A tyrosine on a strand of FabZ, the 3-hydroxyacyl-[acyl-carrier-protein] dehydratase of bacteria, is the landmark of this site. A 92-residue minibinder meets it with both a strand and a helix. All structures and binding effects described here are computed, not measured.

Target sequence: MNVTEIMQYLPHRYPFLLIDRVLDIDLEGQKITAMKNVTFNEPFFQGHFPGHPIMPGVMIVEAMAQVGGVLGLKLLQHEGHSTDNCLIYFMTVDKTKFRVPVVPGDTLTFKIHMTRRKGAICQLEAQAFVDDEMVCESQLKAMIKVNGDA

Starting binder: GFPPNFYRIARVPAPNGSTASVYVRAPSDYDERSPSASPEEIRAYARKYGGERALDFRVYGEDLDKADEWTEEEQEAFLERLTDAVREFLNR

The tyrosine is target Y89. To one side lies the target loop from P11 to F16, and to the other, strands bearing I121, M143 and several basic residues. Each step alters the template, meaning the best design so far.

## Step 1: D29->S and F57->L

Predicted affinity increases, and the pair enters the template. On the binder's third strand, F57 touches only target Y89, whereas leucine also reaches L87 and forms a backbone hydrogen bond with F90. The smaller side chain may let the strands settle closer together. Loop position 29 has no lasting contact before or after, though its contribution cannot be excluded.

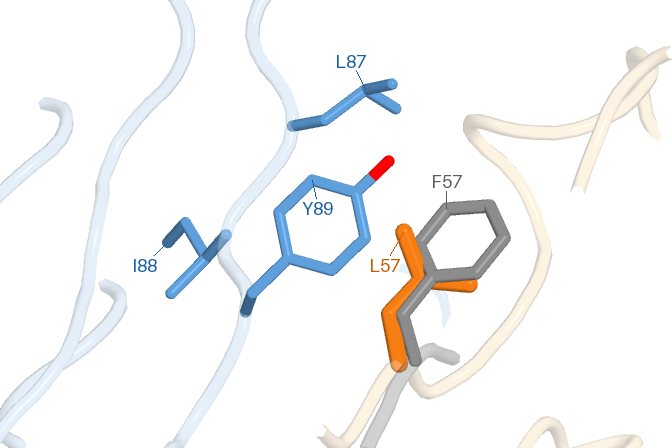
F57->L beside target L87, I88 and Y89, with the old side chain gray, the new one orange and target residues blue. These views use one predicted model apiece and draw its polar contacts as dashes; only those that persist from model to model count as bonds in the text.

## Step 2: Y30->D and L57->I

Predicted affinity decreases, so the template stands. Isoleucine keeps target Y89 but loses L87 and the backbone bond to F90, perhaps because branching near the backbone fits poorly here. In the binder loop, aspartate gives up the packing of Y30 against target F16. Either loss could outweigh the new backbone bonds to target R13 and Y14.

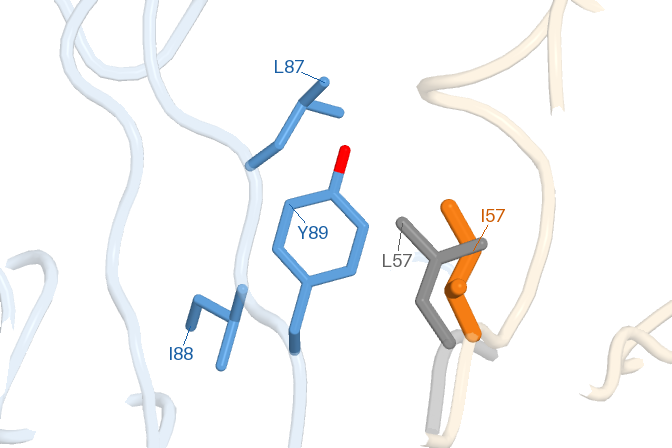
L57->I beside target L87, I88 and Y89.

## Step 3: R53->S and T83->V

The pair lowers predicted affinity and is dropped. Binder R53 reaches from a loop to the backbone of target Q8 and D84, while serine only grazes the surface. On the binder's second helix, valine preserves packing against target K145 but lacks threonine's hydroxyl, and the hydrogen bonding to Y89 disappears. Both substitutions remove polar contacts, so neither can be singled out.

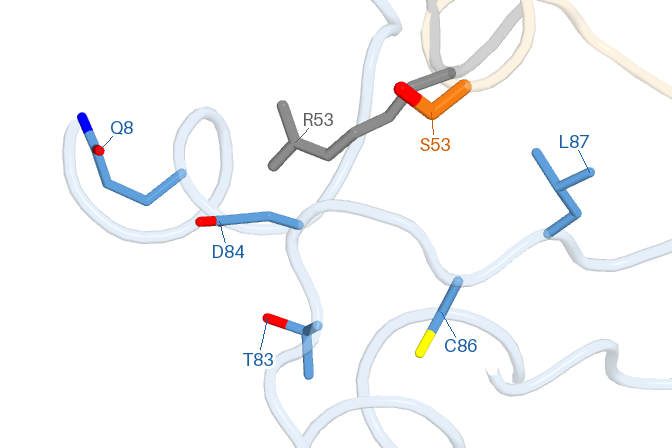
R53->S near target Q8, T83, D84, C86 and L87.

## Step 4: P27->T

This substitution raises predicted affinity and is retained. Threonine keeps proline's packing against target P11 and H12, adds a hydrogen bond to the P11 backbone, and pairs its own backbone with R13. Binder S28 now bonds to the backbone of target Y14, and S29 replaces Y30 against F16. A small hydroxyl-bearing residue appears to help fasten the two loops together.

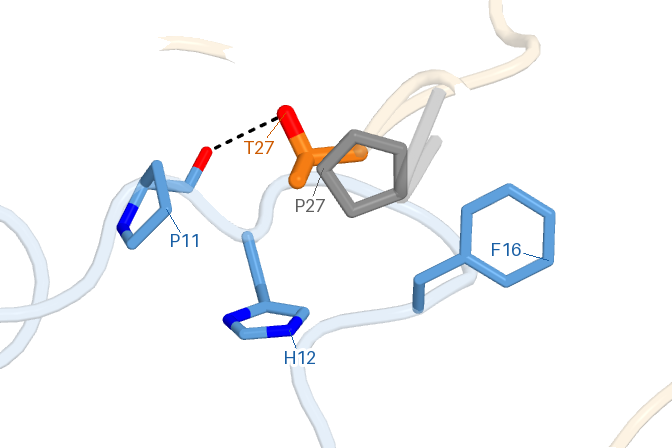
P27->T beside target P11, H12 and F16.

## Step 5: R53->S

Predicted affinity falls, and arginine stays. In this template, binder R53 forms a salt bridge with target D84 and a hydrogen bond to its backbone. Serine, short and uncharged, merely brushes P11, N85 and L87. Because the substitution is made alone, it suggests that arginine's reach and charge are useful here.

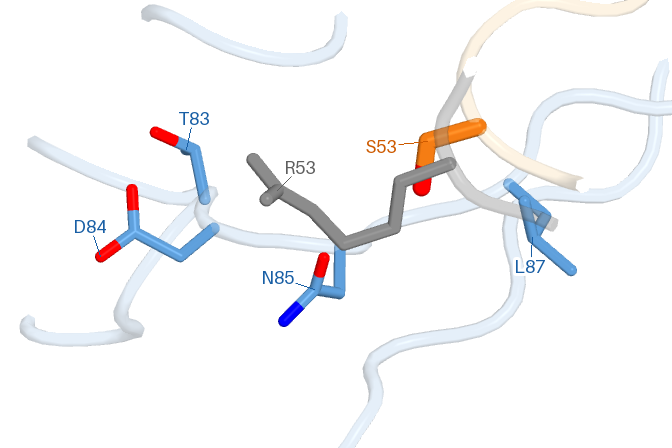
R53->S near target T83, D84, N85 and L87.

## Step 6: R58->K, V59->P, L64->I and L82->R

Predicted affinity decreases sharply, and all four are discarded. No reliable bound arrangement emerges, so only the former contacts offer clues. Binder R58 pairs with target E62, V59 bonds to the F90 backbone, L64 rests on M91, and L82 on Y89. Proline cannot donate a backbone hydrogen bond and may disrupt the strand pairing, while arginine at 82 puts charge into a nonpolar contact. The individual effects remain unresolved.

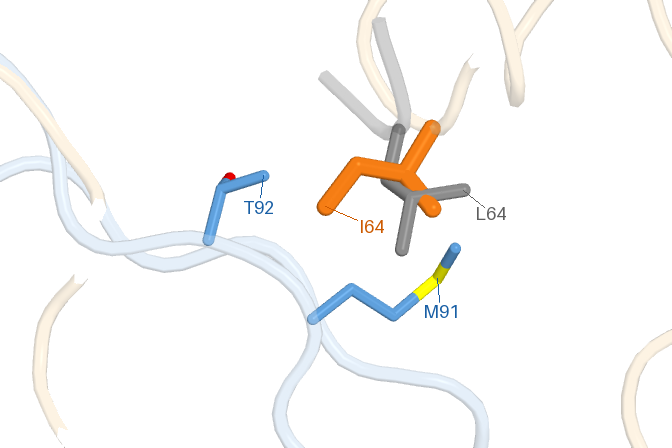
L64->I beside target M91 and T92.

## Step 7: F2->W

Predicted affinity is essentially unchanged, and the template keeps phenylalanine. Near the binder's N-terminus, F2 only skims target V58, while the larger tryptophan packs against A65, F90 and V93. The contacts do not explain why this extra packing brings no benefit.

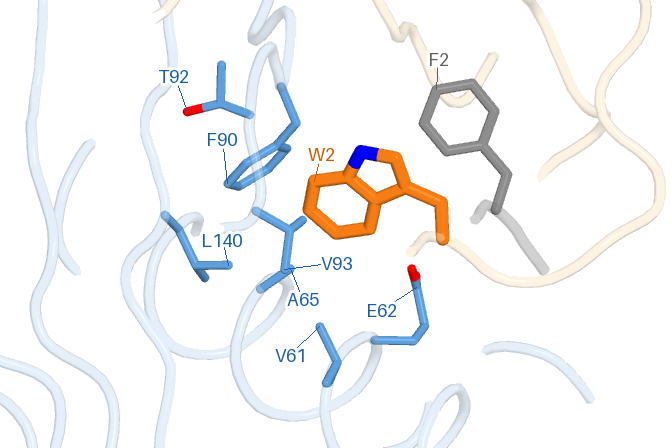
F2->W among target V61, E62, A65, F90, T92, V93 and L140.

## Step 8: T71->S

Predicted affinity holds about level, and serine is not adopted. Neither residue makes a persistent target contact from this binder loop, consistent with a methyl group that matters little to the interface.

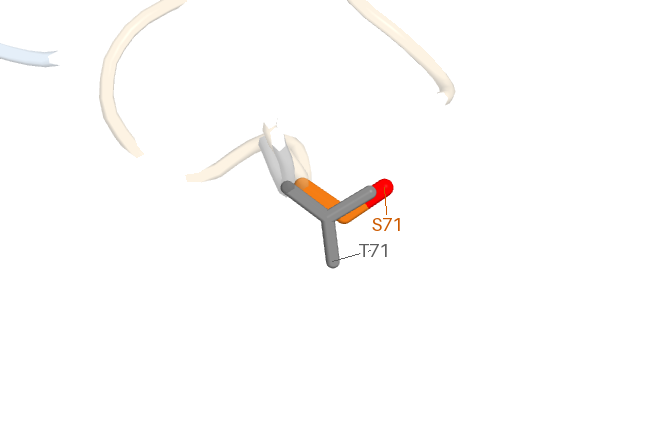
T71->S, with no target residue near enough to draw.

## Step 9: R58->Y and Q75->A

A large decrease in predicted affinity follows, leaving the template as it is. Tyrosine loses the salt bridge to target E62 and makes only glancing contact with F90 and M91. On the binder helix, Q75 bonds to the backbone of target K118 and A120 and packs against I121 and M143; alanine retains only I121. Weakening the strand and helix together may account for the size of the drop.

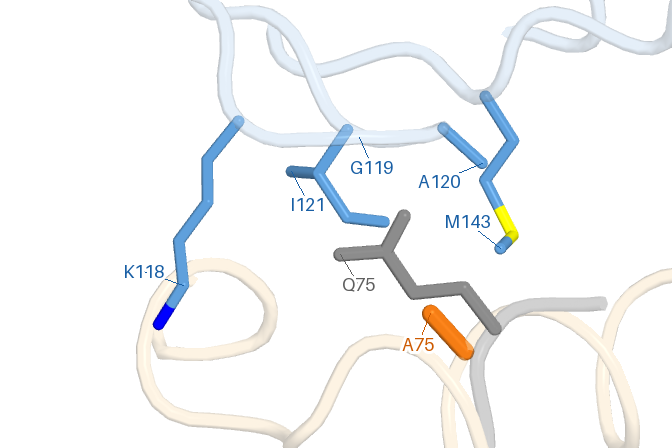
Q75->A beside target K118, G119, A120, I121 and M143.

## Step 10: S28->D, E52->D, R58->L and L79->F

Predicted affinity declines, and the set is rejected. Binder D28 loses serine's bond to the target Y14 backbone, while D52 still touches L87. Leucine at 58 packs against target F90 but cannot pair with E62. On the helix, phenylalanine keeps target Y89, M143 and K145 and adds L87 and N147. The lost polar interactions may outweigh this broader packing, whose own value is unknown.

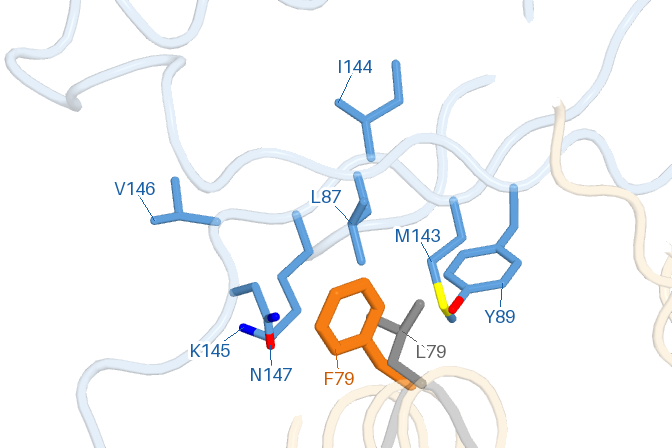
L79->F among target L87, Y89 and M143 through N147.

## Step 11: F2->W, R33->D, Y49->N and A67->S

Predicted affinity rises, and all four join the template. In a binder loop, A67 packs against target I121, whereas serine hydrogen-bonds to K141, a plausible source of the gain. Binder positions 33 and 49 have no sustained target contact before or after, and W2, neutral on its own in step 7, has none here. Indirect effects are possible, so serine cannot take sole credit.

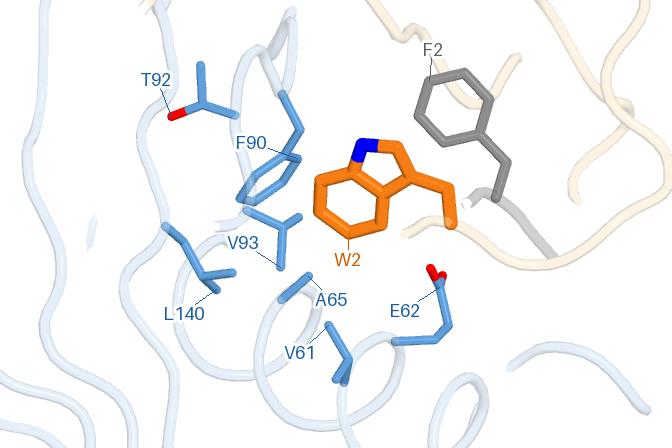
F2->W near target V61, E62, A65, F90, T92, V93 and L140.

## Step 12: R53->S and D56->E

The result is a decrease in predicted affinity, and neither is kept. Serine again loses the bond to the target D84 backbone. On the binder strand, the longer glutamate still touches target H12 but no longer hydrogen-bonds to it, and remains near the like-charged E62. Binder T27 and S28 also lose bonds to target R13 and Y14. Since R53->S is unfavorable alone, the cost of glutamate is uncertain.

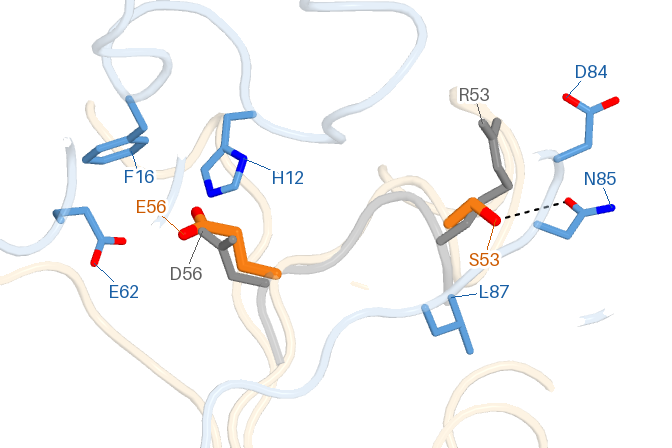
D56->E and R53->S near target H12, F16, E62, D84, N85 and L87.

## Step 13: A26->V and P35->Y

Predicted affinity drops, and the template is unchanged. Binder A26, on the second strand, lightly touches target F16, but valine has no stable contact, nor does either residue at loop position 35. Binder S28 loses its bond to the target Y14 backbone, hinting at a shifted loop, although the contacts explain little else.

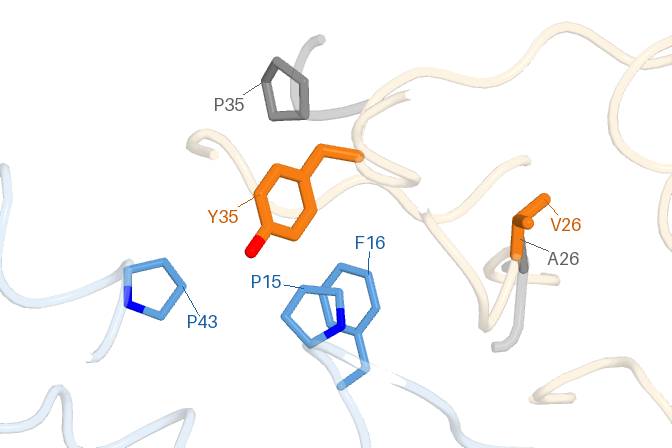
A26->V and P35->Y with target P15, F16 and P43.

## Step 14: T71->S

There is no appreciable change in predicted affinity, so threonine remains. As in step 8, neither side chain engages the target consistently.

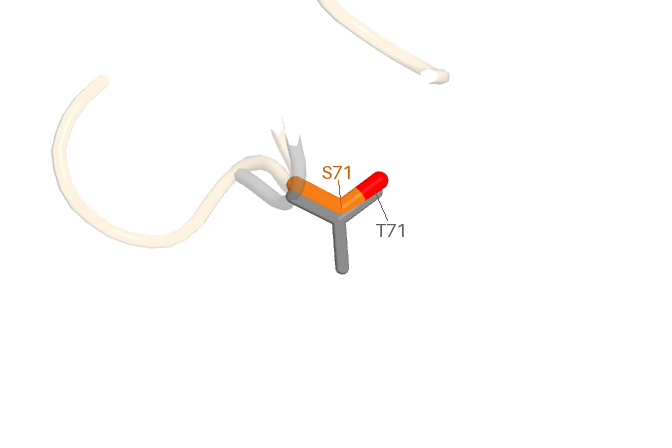
T71->S, with no target residue close enough to show.

## Step 15: N5->L, E52->R, R58->F and L79->K

Predicted affinity falls steeply, and the set is left behind. Phenylalanine at 58 retains target F90 but forfeits the E62 salt bridge. Lysine at 79 loses target Y89 and places a positive charge near K145, which may be repulsive. Binder R52 still packs against target L87, and L5 loses a faint contact with F16. The changes at 58 and 79 are the likeliest causes, though neither is isolated.

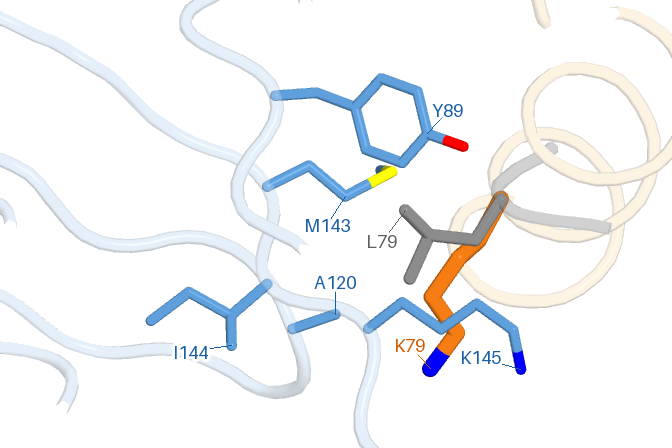
L79->K beside target Y89, A120, M143, I144 and K145.

## The resulting design

The best design is the template from step 11, combining D29->S, F57->L, P27->T, F2->W, R33->D, Y49->N and A67->S. Its predicted affinity is far higher than that of the starting binder, and its interface is modelled with confidence.

Final binder: GWPPNFYRIARVPAPNGSTASVYVRATSSYDEDSPSASPEEIRAYARKNGGERALDLRVYGEDLDKSDEWTEEEQEAFLERLTDAVREFLNR

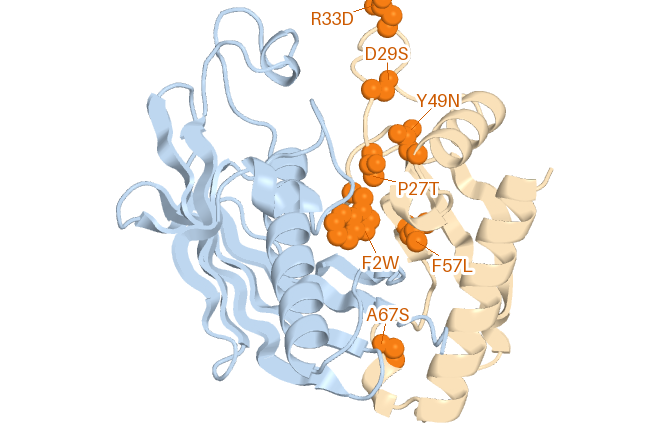
The final complex, with the target pale blue, the binder pale orange and side chains that differ from the start as orange spheres.

## What the target wants

The predictions favor a binder strand paired with the backbone of target F90, with nonpolar side chains around target Y89: L57 and V59 from the strand, L79 and L82 from the helix. Binder T83 adds hydrogen bonding to the same tyrosine.

Around this core, they favor arginine at binder 58 for target E62 and at 53 for D84. Every design that replaces R58 has lower predicted affinity, although always with other substitutions present. Small polar residues suit binder 27, 28 and 56, facing target P11 through Y14. On the other side, binder Q75 bonds to target backbone, D68 pairs with R116 and K141, and S67 also reaches K141.

The clearest substitution to avoid is R53->S. Proline in the paired strand, isoleucine at 57, alanine at 75 and positive charge at 79 or 82 are also suspect, on evidence from combinations only. Added bulk at binder position 2 offers no predicted benefit by itself.